# Fitting an antibody to the charged helices of a glutaredoxin

How does an antibody grip a surface made largely of long, charged and polar side chains? The site on this target, a glutaredoxin from Pseudomonadota, sets a lysine- and arginine-rich helix beside a more acidic stretch. A binder must make up for the water it strips from these groups while finding nonpolar surface to rest against.

Target sequence: MKSVEIYTSPLCGFCHAAKRLLKQKGVEFSEVNVLTNPGRKQEMIQRANGGYTVPQIFIGETHVGGCDELYALEQAGKLDPLLAA

Starting antibody Fv: VH: EVQLVESGGGLVQPGGSLRLSCAASGFTISKYIMNWVRQAPGKGLEWVGEIDDEKDGGTTHYAESVKGRFTISRDDSKNSLYLQMNSLKTEDTAVYYCAREDTVREGGNRNLNGFDPWGQGTTVTVSS VL: DIVMTQTPLSLSVTPGQPASISCKSSQSVLDSRGKTFLNWVLQKPGQSPQRLIYEVSKRDSGVPDRFSGSGSGTDFTLKISRVEAEDVGVYYCMQTFAPTTFGQGTKLEIK

Computed backbone of the complex, before any changes:
């Protein structure tokens, strides 16, 4: 089972939607709130190759992107294989 | 029998505050996602926000129209859900319903089968 | 957000005749397992909403079999095979795949 990390901020609707999908699939994930962990925002930007908005989602070493990308993977049937590897 | 009963509605001036309560019976409220939904006079249903079940951390999420003004909380010892409404606007005038998300876990997945039950609603009027 | 669009917004039906309500979502509400998170809610006059159908076609307990739901992808339909006086009210579709959104409602009246 690959590790899942999601970078978030408070009151972020897209972050809620992304976490909702992960919870619906029974996926455990770690959440990095970039407001309460200020140094972790630069970490996110580097890992996301310049992406500075939340959410940013990582499955293992793979950068999925944000909420839209996560939902697209699920609807294409590609999220489960990515999690399982 | 599962039931939800809202209370605490009333007349309040713009800028005021009001706290709604939702008492649950027949089930343990902390085991379900709980929702607030409102309906302005003559209008359709509008989702207000949710609180996750205890397994998913009890975190809250809100519609954009109420973020920063409304707070959802749960008191497990009283089996009750609350909506704290601050900085009320005339646009917040509505009947407020609480509703339980019917959550069915199937294998490692969580199926969300809509809202059942709904409460009977409590009316909030924001007027000068 | 997933926008749910209902047609018609109002429907007037002679008792005993069929009724049909369309609901279209702006995005698919289907997950990778084939579960479709599309539900129908009825609000009778002066009452709170009540669940009618979940997962497209599954009737809630106590819902008469004259109610049926169908559809896939983004296009869904609620049908009442023979409308009765007790069926008057506003019908909403709603999705729970993403954060919850409702259709605008379809008011059913008896003429």
């Amino acid at each position: 089972m690959k590790s899942v990390e999601i970078y978030t901020s408070p009151l972020c609707g897209f972050c809620h939607a992304a976490k909702r999908l992960l919870k619906q699939k029974g996926v455990e994930f770690s959440e990095v709130n970039v407001l309460t962990n200020p140094g972790r925002k630069q970490e996110m930007i580097q890992r996301a190759n310049g992406g500075y908005t939340v959410p940013q989602i990582f499955i293992g070493e793979t950068h999925v992107g944000g909420c839209d990308e996560l939902y697209a993977l699920e609807q294409a049937g590609k999220l489960d294989p990515l999690l399982a590897a | 029998e599962v039931q939800l009963v809202e209370s605490g509605g009333g007349l309040v001036q713009p800028g005021g505050s009001l706290r709604l309560s939702c008492a649950a019976s027949g089930f343990t409220i902390s085991k379900y996602i709980m929702n607030w939904v409102r309906q302005a006079p003559g209008k359709g249903l509008e989702w207000v926000g949710e609180i996750d079940d205890e397994k998913d951390g009890g975190t809250t999420h809100y519609a954009e129209s109420v973020k920063g003004r409304f707070t959802i909380s749960r008191d497990d010892s009283k089996n009750s859900l609350y909506l704290q409404m601050n900085s009320l606007k005339t646009e917040d005038t509505a009947v407020y319903y609480c509703a339980r998300e019917d959550t069915v876990r199937e294998g490692g997945n969580r199926n969300l089968n809509g809202f059942d039950p709904w409460g009977q609603g409590t009316t909030v009027t924001v007027s000068s | 957000d997933i926008v749910m669009t209902q047609t018609p917004l109002s429907l007037s039906v002679t008792p005993g005749q069929p009724a049909s309500i369309s609901c279209k979502s702006s995005q698919s509400v289907l997950d990778s397992r084939g579960k479709t998170f599309l539900n129908w809610v009825l609000q009778k006059p002066g009452q709170s909403p009540q669940r009618l159908i979940y997962e497209v076609s599954k009737r809630d307990s106590g819902v008469p079999d004259r109610f049926s739901g169908s559809g896939s992808g983004t296009d869904f339909t609620l049908k009442i095979s023979r409308v009765e006086a007790e069926d008057v009210g506003v019908y909403y579709c709603m999705q729970t795949f993403a954060p919850t959104t409702f259709g605008q409602g379809t008011k059913l009246e008896i003429k």

Numbering is sequential along each chain, and binder residues are marked heavy or light. Every structure and outcome here reflects a computed prediction of the interface, with nothing measured in a lab. Each trial alters the working design, the best variant so far, and is compared with it.

## Trial 1

What happens with D to K at light position 31?

Result: The variant is predicted to bind far worse. Light D31, in CDR-L1, lies near the like-charged target E74, so lysine might seem a natural partner. Yet the variant cannot be placed reliably on the target. Repulsion from target K25 is one possible reason.

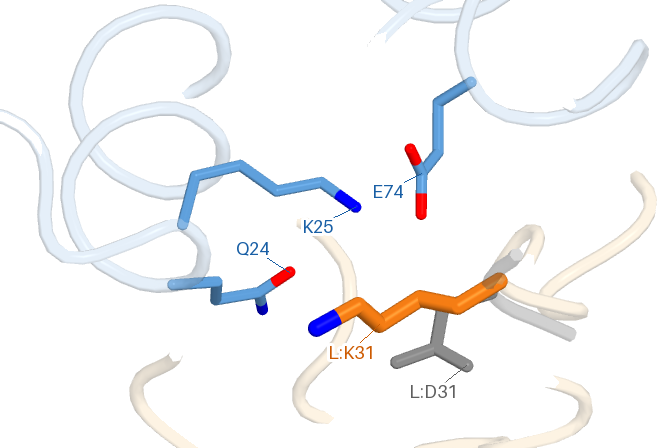
D to K at light position 31, with the old side chain gray, the new one orange, and target Q24, K25 and E74 blue. Each close-up shows one of several predicted models, with close polar atoms joined by dashes; a bond that most other predictions lack is treated as absent in the text.

## Trial 2

How does D to P at heavy position 56 fare?

Result: Predicted binding is much worse. Heavy D56, in CDR-H2, rests against target K23, and with proline no dependable complex emerges. Proline removes a negative charge near that lysine and restricts the backbone, which may distort the loop.

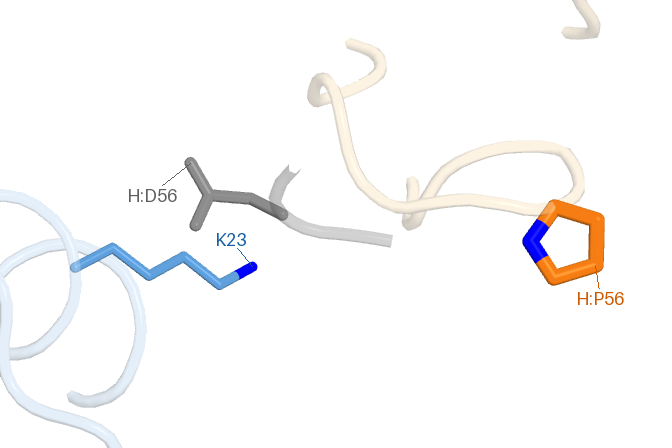
D to P at heavy position 56, overlaid on the earlier design's pose beside target K23.

## Trial 3

What does R to Q at heavy position 110 do?

Result: This design is predicted to bind worse. In CDR-H3, heavy R110 lies along target K23 and Q24 and shares a backbone hydrogen bond with the latter. Glutamine could in principle keep that bond, but the binding arrangement becomes uncertain, suggesting that the side chain matters too.

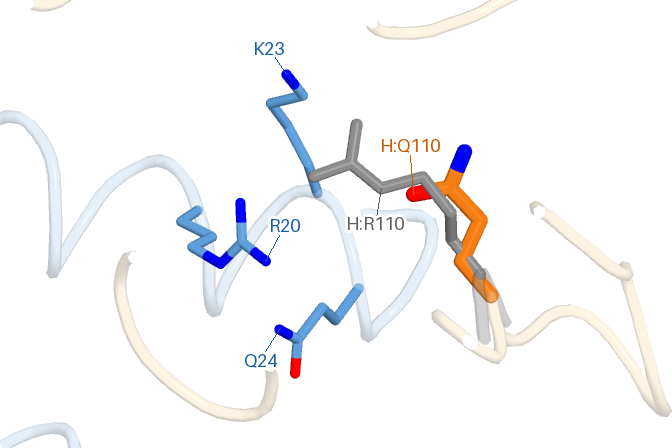
R to Q at heavy position 110, with target R20, K23 and Q24.

## Trial 4

What about R to M at heavy position 110?

Result: With methionine, the antibody is predicted to bind far worse. A flexible, nonpolar chain might mimic arginine's packing against target K23 and Q24, but no convincing placement results. Arginine's reach or its charged tip may supply something both methionine and glutamine lack.

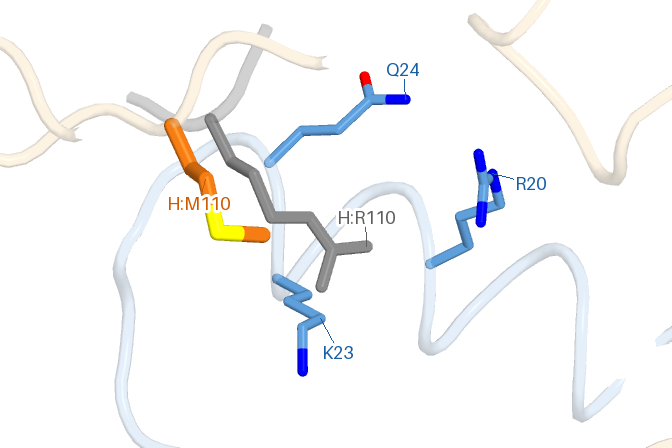
R to M at heavy position 110, with target R20, K23 and Q24.

## Trial 5

What follows from R to H at heavy position 110 together with S to G at light position 32?

Result: The pair is predicted to bind far worse. Besides replacing the arginine, it removes the CDR-L1 hydroxyl that hydrogen bonds to target K25, E74 and D80. The modelled complex is too uncertain to interpret, and the loss cannot be assigned to either swap alone.

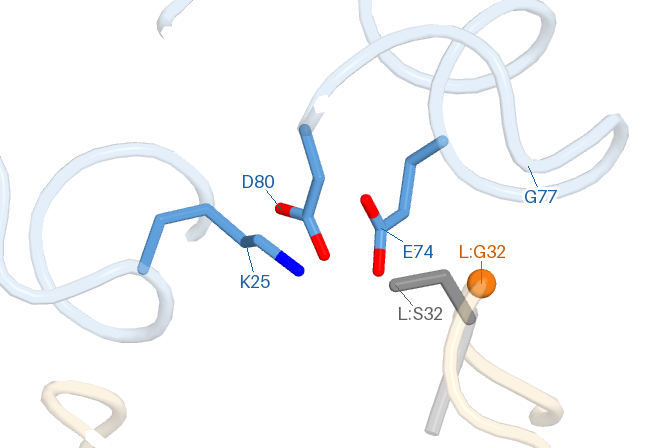
S to G at light position 32, with target K25, E74, G77 and D80.

## Trial 6

What is the effect of T to I at light position 100?

Result: The variant is predicted to bind better and becomes the working design. Isoleucine keeps threonine's branching while making this CDR-L3 position nonpolar. Both residues only graze target R20, and heavy E50 stops packing against target H16, so the contacts do not explain the gain.

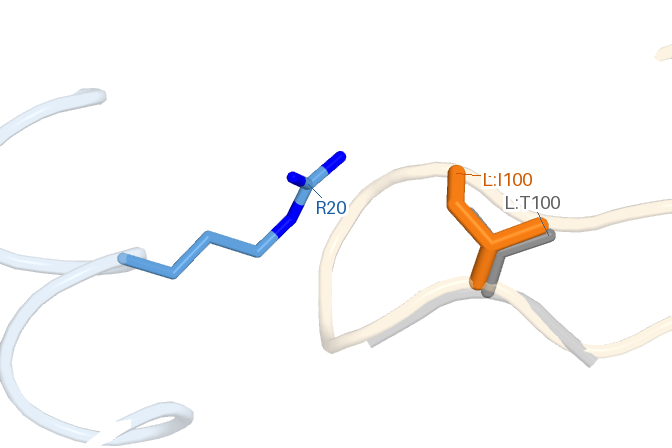
T to I at light position 100, beside target R20.

## Trial 7

How do I to D at heavy position 33 and G to P at heavy position 108 fare together?

Result: The design is predicted to bind far better, and both swaps are carried forward. Heavy I33, in CDR-H1, has no consistent contact, whereas aspartate forms a salt bridge with target K23. In CDR-H3, heavy P108 keeps glycine's backbone hydrogen bond to target G26 and may stiffen the loop.

Nearby, heavy D56 gains a salt bridge to target K23 as heavy T59 loses its hydrogen bond there. Heavy R110 adds a backbone hydrogen bond to target Q24, though its charge now lies near target K23. Better charge pairing and a firmer loop are both plausible causes, and this trial cannot separate them.

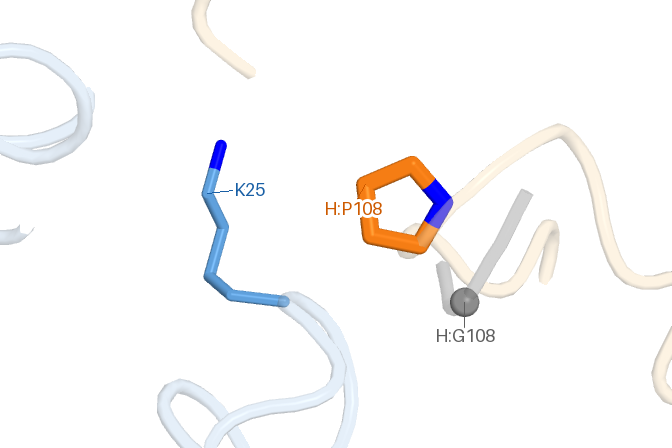
G to P at heavy position 108, beside target K25.

## Trial 8

What happens with N to L at heavy position 109?

Result: Predicted binding is far worse. Heavy N109 only brushes target Q24 and K25. Leucine settles against that lysine, but neighbouring heavy R110 loses a backbone hydrogen bond to target Q24. The added packing may come at the expense of CDR-H3's alignment.

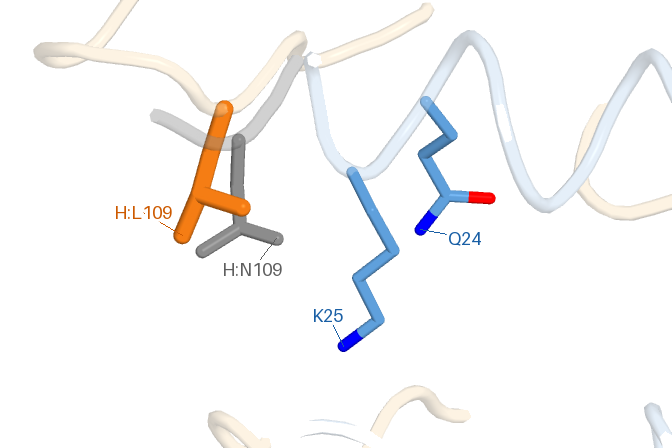
N to L at heavy position 109, with target Q24 and K25.

## Trial 9

What does L to Y at heavy position 112 do?

Result: The tyrosine variant is predicted to bind better and takes over as the working design. Leucine at this CDR-H3 position meets target Q24, while tyrosine also reaches target R20. An aromatic ring offers a broad face to arginine, which may outweigh the loss of the salt bridge between heavy E50 and target R20.

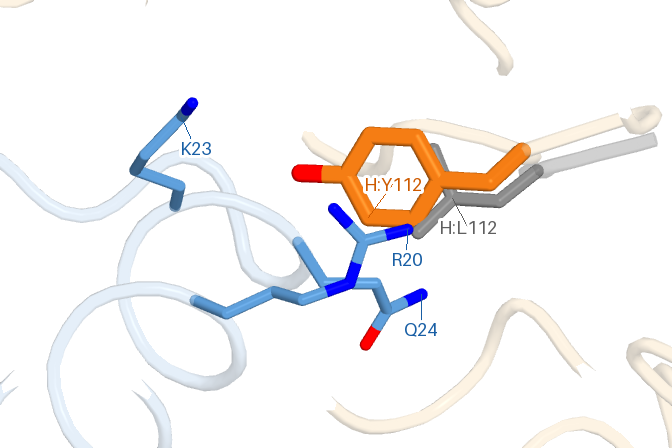
L to Y at heavy position 112, with target R20, K23 and Q24.

## Trial 10

What about Y to F at heavy position 112?

Result: This variant is predicted to bind worse. Phenylalanine still lies against target R20 and Q24 and adds target K23, while light F97 loses its packing with target L21. Tyrosine's hydroxyl may suit these polar surroundings or help orient the ring, although it shows no hydrogen bond to the target in the working design.

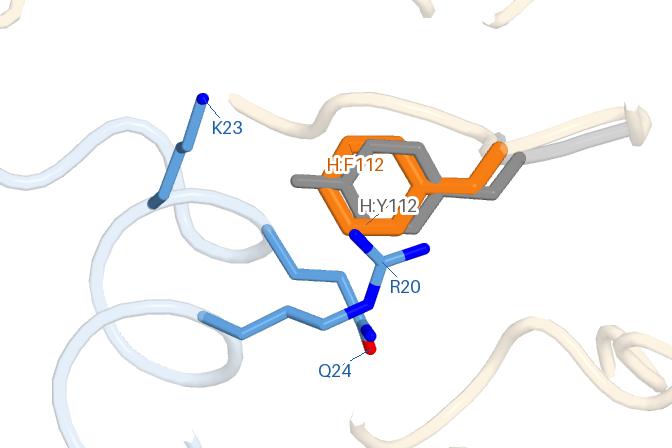
Y to F at heavy position 112, with target R20, K23 and Q24.

## Trial 11

What comes of D to W at heavy position 52 with P to Y at heavy position 108?

Result: The antibody is predicted to bind about as well as before, and neither swap is kept. In CDR-H2, tryptophan trades a salt bridge with target K23 for packing across target K19, R20 and K23. Heavy Y108 retains the backbone bond to target G26.

Salt bridges also form from heavy E50 to target R20 and from heavy D53 to target K23, and heavy N109 hydrogen bonds to target K25. Gains and losses may roughly cancel.

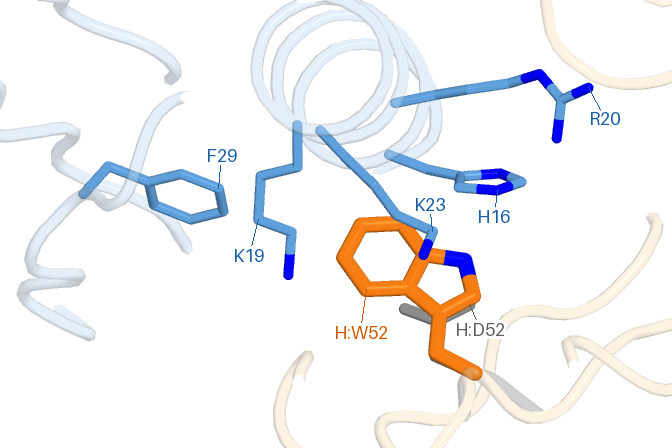
D to W at heavy position 52, with target H16, K19, R20, K23 and F29.

## Trial 12

How does D to W at heavy position 56 fare?

Result: Predicted binding is essentially unchanged, so aspartate stays. Tryptophan gives up the salt bridge to target K23 but still rests on it, and spreads over target G26, V27, E28 and F29. Light D31 loses a hydrogen bond to target Q24. Broader packing seems to offset the polar losses, a compensation proline is unlikely to offer.

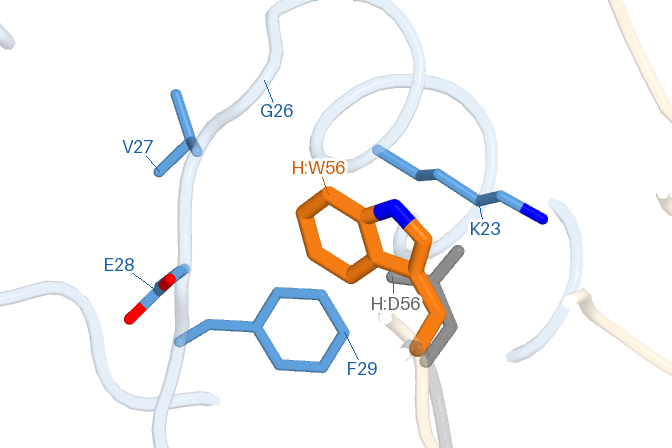
D to W at heavy position 56, with target K23, G26, V27, E28 and F29.

## Trial 13

What follows from D to Y at heavy position 33 plus D to R at heavy position 52?

Result: The combination is predicted to bind far worse. Both aspartates form salt bridges with target K23, and their replacement leaves no trustworthy model of the complex. Removing these acids while adding bulk and positive charge probably suits the basic helix poorly, though each swap's share is unknown.

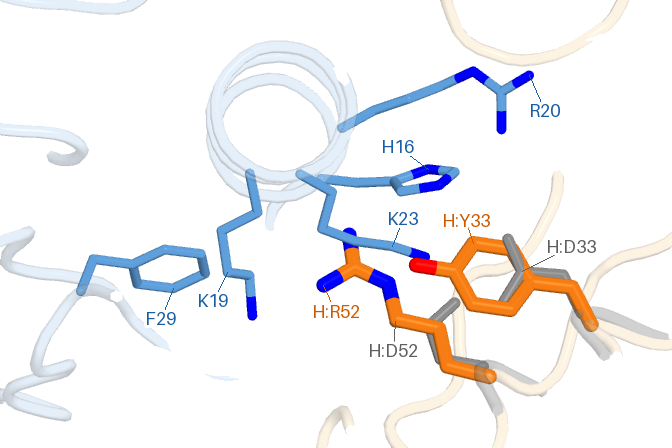
D to Y at heavy position 33 and D to R at heavy position 52, overlaid on the earlier design's pose with target H16, K19, R20, K23 and F29.

## Trial 14

What is the effect of P to S at light position 99?

Result: With serine, the design is predicted to bind much worse. Light P99, in CDR-L3, nestles against target H16, A17 and R20. Serine replaces this with a hydrogen bond to the histidine, and light F97 loses its packing with target L21.

Heavy Y112 gains hydrogen bonds to the backbone of target R20 and Q24, and light I100 meets that arginine more closely. These apparently cannot replace proline's fit and rigidity.

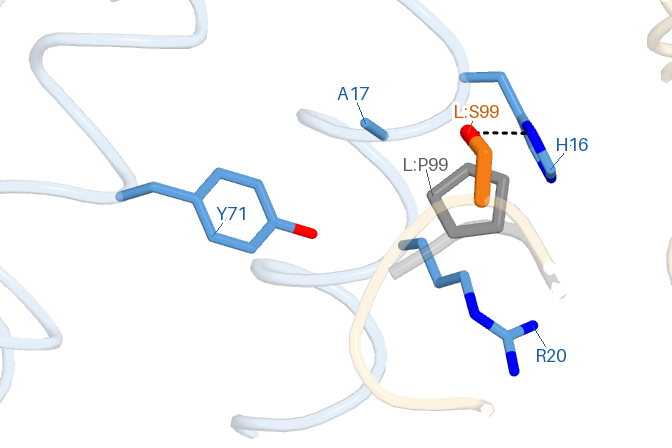
P to S at light position 99, with target H16, A17, R20 and Y71.

## Trial 15

How do R to H at heavy position 110 and P to E at light position 99 fare together?

Result: Predicted binding is far worse. Histidine keeps the hydrogen bonds to the backbone of target K23 and Q24, shifts its packing from the former to the latter, and removes a close pairing of like charges. Glutamate, like serine, exchanges proline's packing for a hydrogen bond to target H16.

Light I100 gains packing with target R20, but heavy P108 loses its bond to target G26 and light F97 slips off target L21. Trial 14 suggests that losing proline could suffice, without clearing histidine.

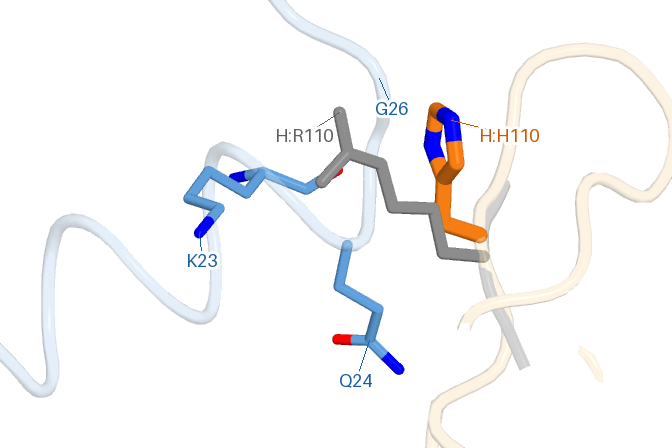
R to H at heavy position 110, with target K23, Q24 and G26.

## Trial 16

What happens with N to I at heavy position 109 and Y to L at heavy position 112?

Result: This pair is predicted to bind far worse. Isoleucine, like asparagine, only skims target Q24 and K25. Leucine keeps contact with target Q24 but gives up target R20, which light I100 now leans against. Undoing trial 9 probably contributes, and trial 8 hints that a branched, nonpolar residue at heavy position 109 does too.

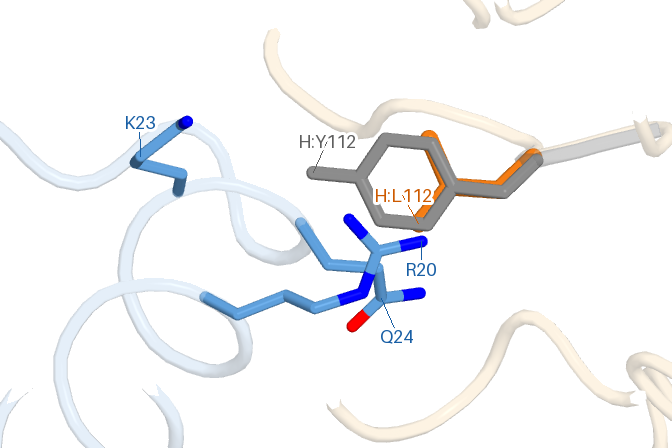
Y to L at heavy position 112, with target R20, K23 and Q24.

## Trial 17

What comes of D to N at heavy position 56 with F to M at light position 97?

Result: The variant is predicted to bind worse. Asparagine stays against target K23 but cannot form the salt bridge. In CDR-L3, phenylalanine's packing with target L21 and Y71 gives way to methionine's glancing contacts with target R20, L21, Q24, Y71, E74 and Q75. Light A98 also loses its packing with target Y71. The missing charge, the looser fit or both may be responsible.

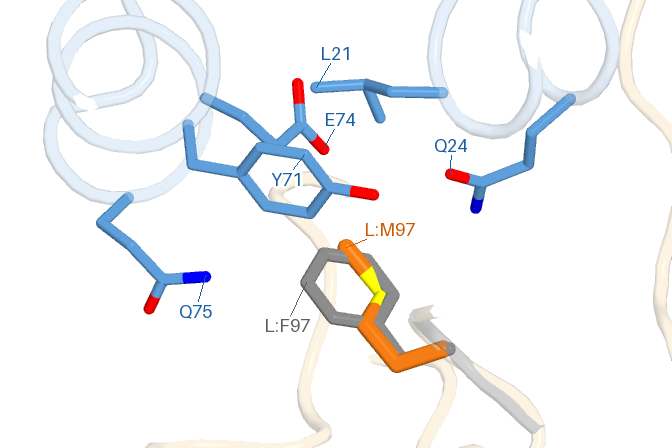
F to M at light position 97, with target L21, Q24, Y71, E74 and Q75.

## Which design ranks highest?

The working design from trial 9 is predicted to bind far better than the start, and its interface is modelled with confidence. It carries T to I at light position 100, I to D at heavy position 33, G to P at heavy position 108, and L to Y at heavy position 112.

Final sequence: VH: EVQLVESGGGLVQPGGSLRLSCAASGFTISKYDMNWVRQAPGKGLEWVGEIDDEKDGGTTHYAESVKGRFTISRDDSKNSLYLQMNSLKTEDTAVYYCAREDTVREGPNRNYNGFDPWGQGTTVTVSS VL: DIVMTQTPLSLSVTPGQPASISCKSSQSVLDSRGKTFLNWVLQKPGQSPQRLIYEVSKRDSGVPDRFSGSGSGTDFTLKISRVEAEDVGVYYCMQTFAPITFGQGTKLEIK

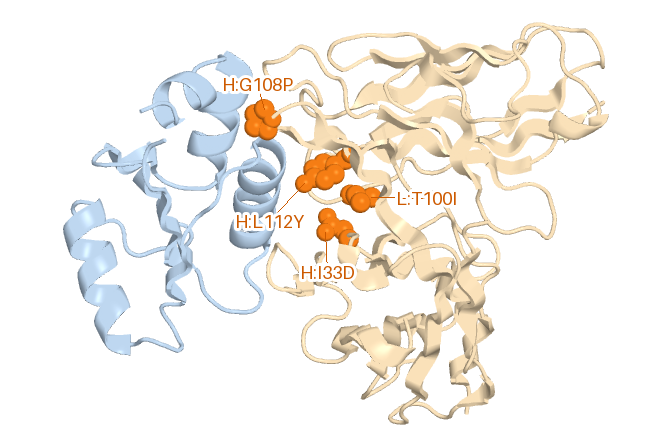
The whole final complex, with the target pale blue, the binder pale orange, and side chains that differ from the start as orange spheres.

## What does this target want from a binder?

The predictions favor acids around target K23, supplied by heavy D33, D52 and D56. Tryptophan can stand in without gain at heavy position 56, and at heavy position 52 in the one combination tried.

In CDR-H3, they favor heavy N109, heavy R110 along target K23 and Q24, and heavy Y112 over target R20 and Q24. Heavy position 108 bonds through its backbone and appears more tolerant. On the light chain, they favor the rings of P99 against target H16, A17 and R20 and, less certainly, F97 against target L21 and Y71. Light I100 is preferred to threonine, while light D31 and S32 provide short, polar partners for the mixed surface near target E74.

The predictions argue against lysine at light position 31, proline at heavy position 56, branched nonpolar residues at heavy position 109, polar replacements for light P99, and trading the acids near target K23 for bulk and positive charge together. New contacts alone do not ensure better predicted binding, especially when existing packing or backbone hydrogen bonds are lost.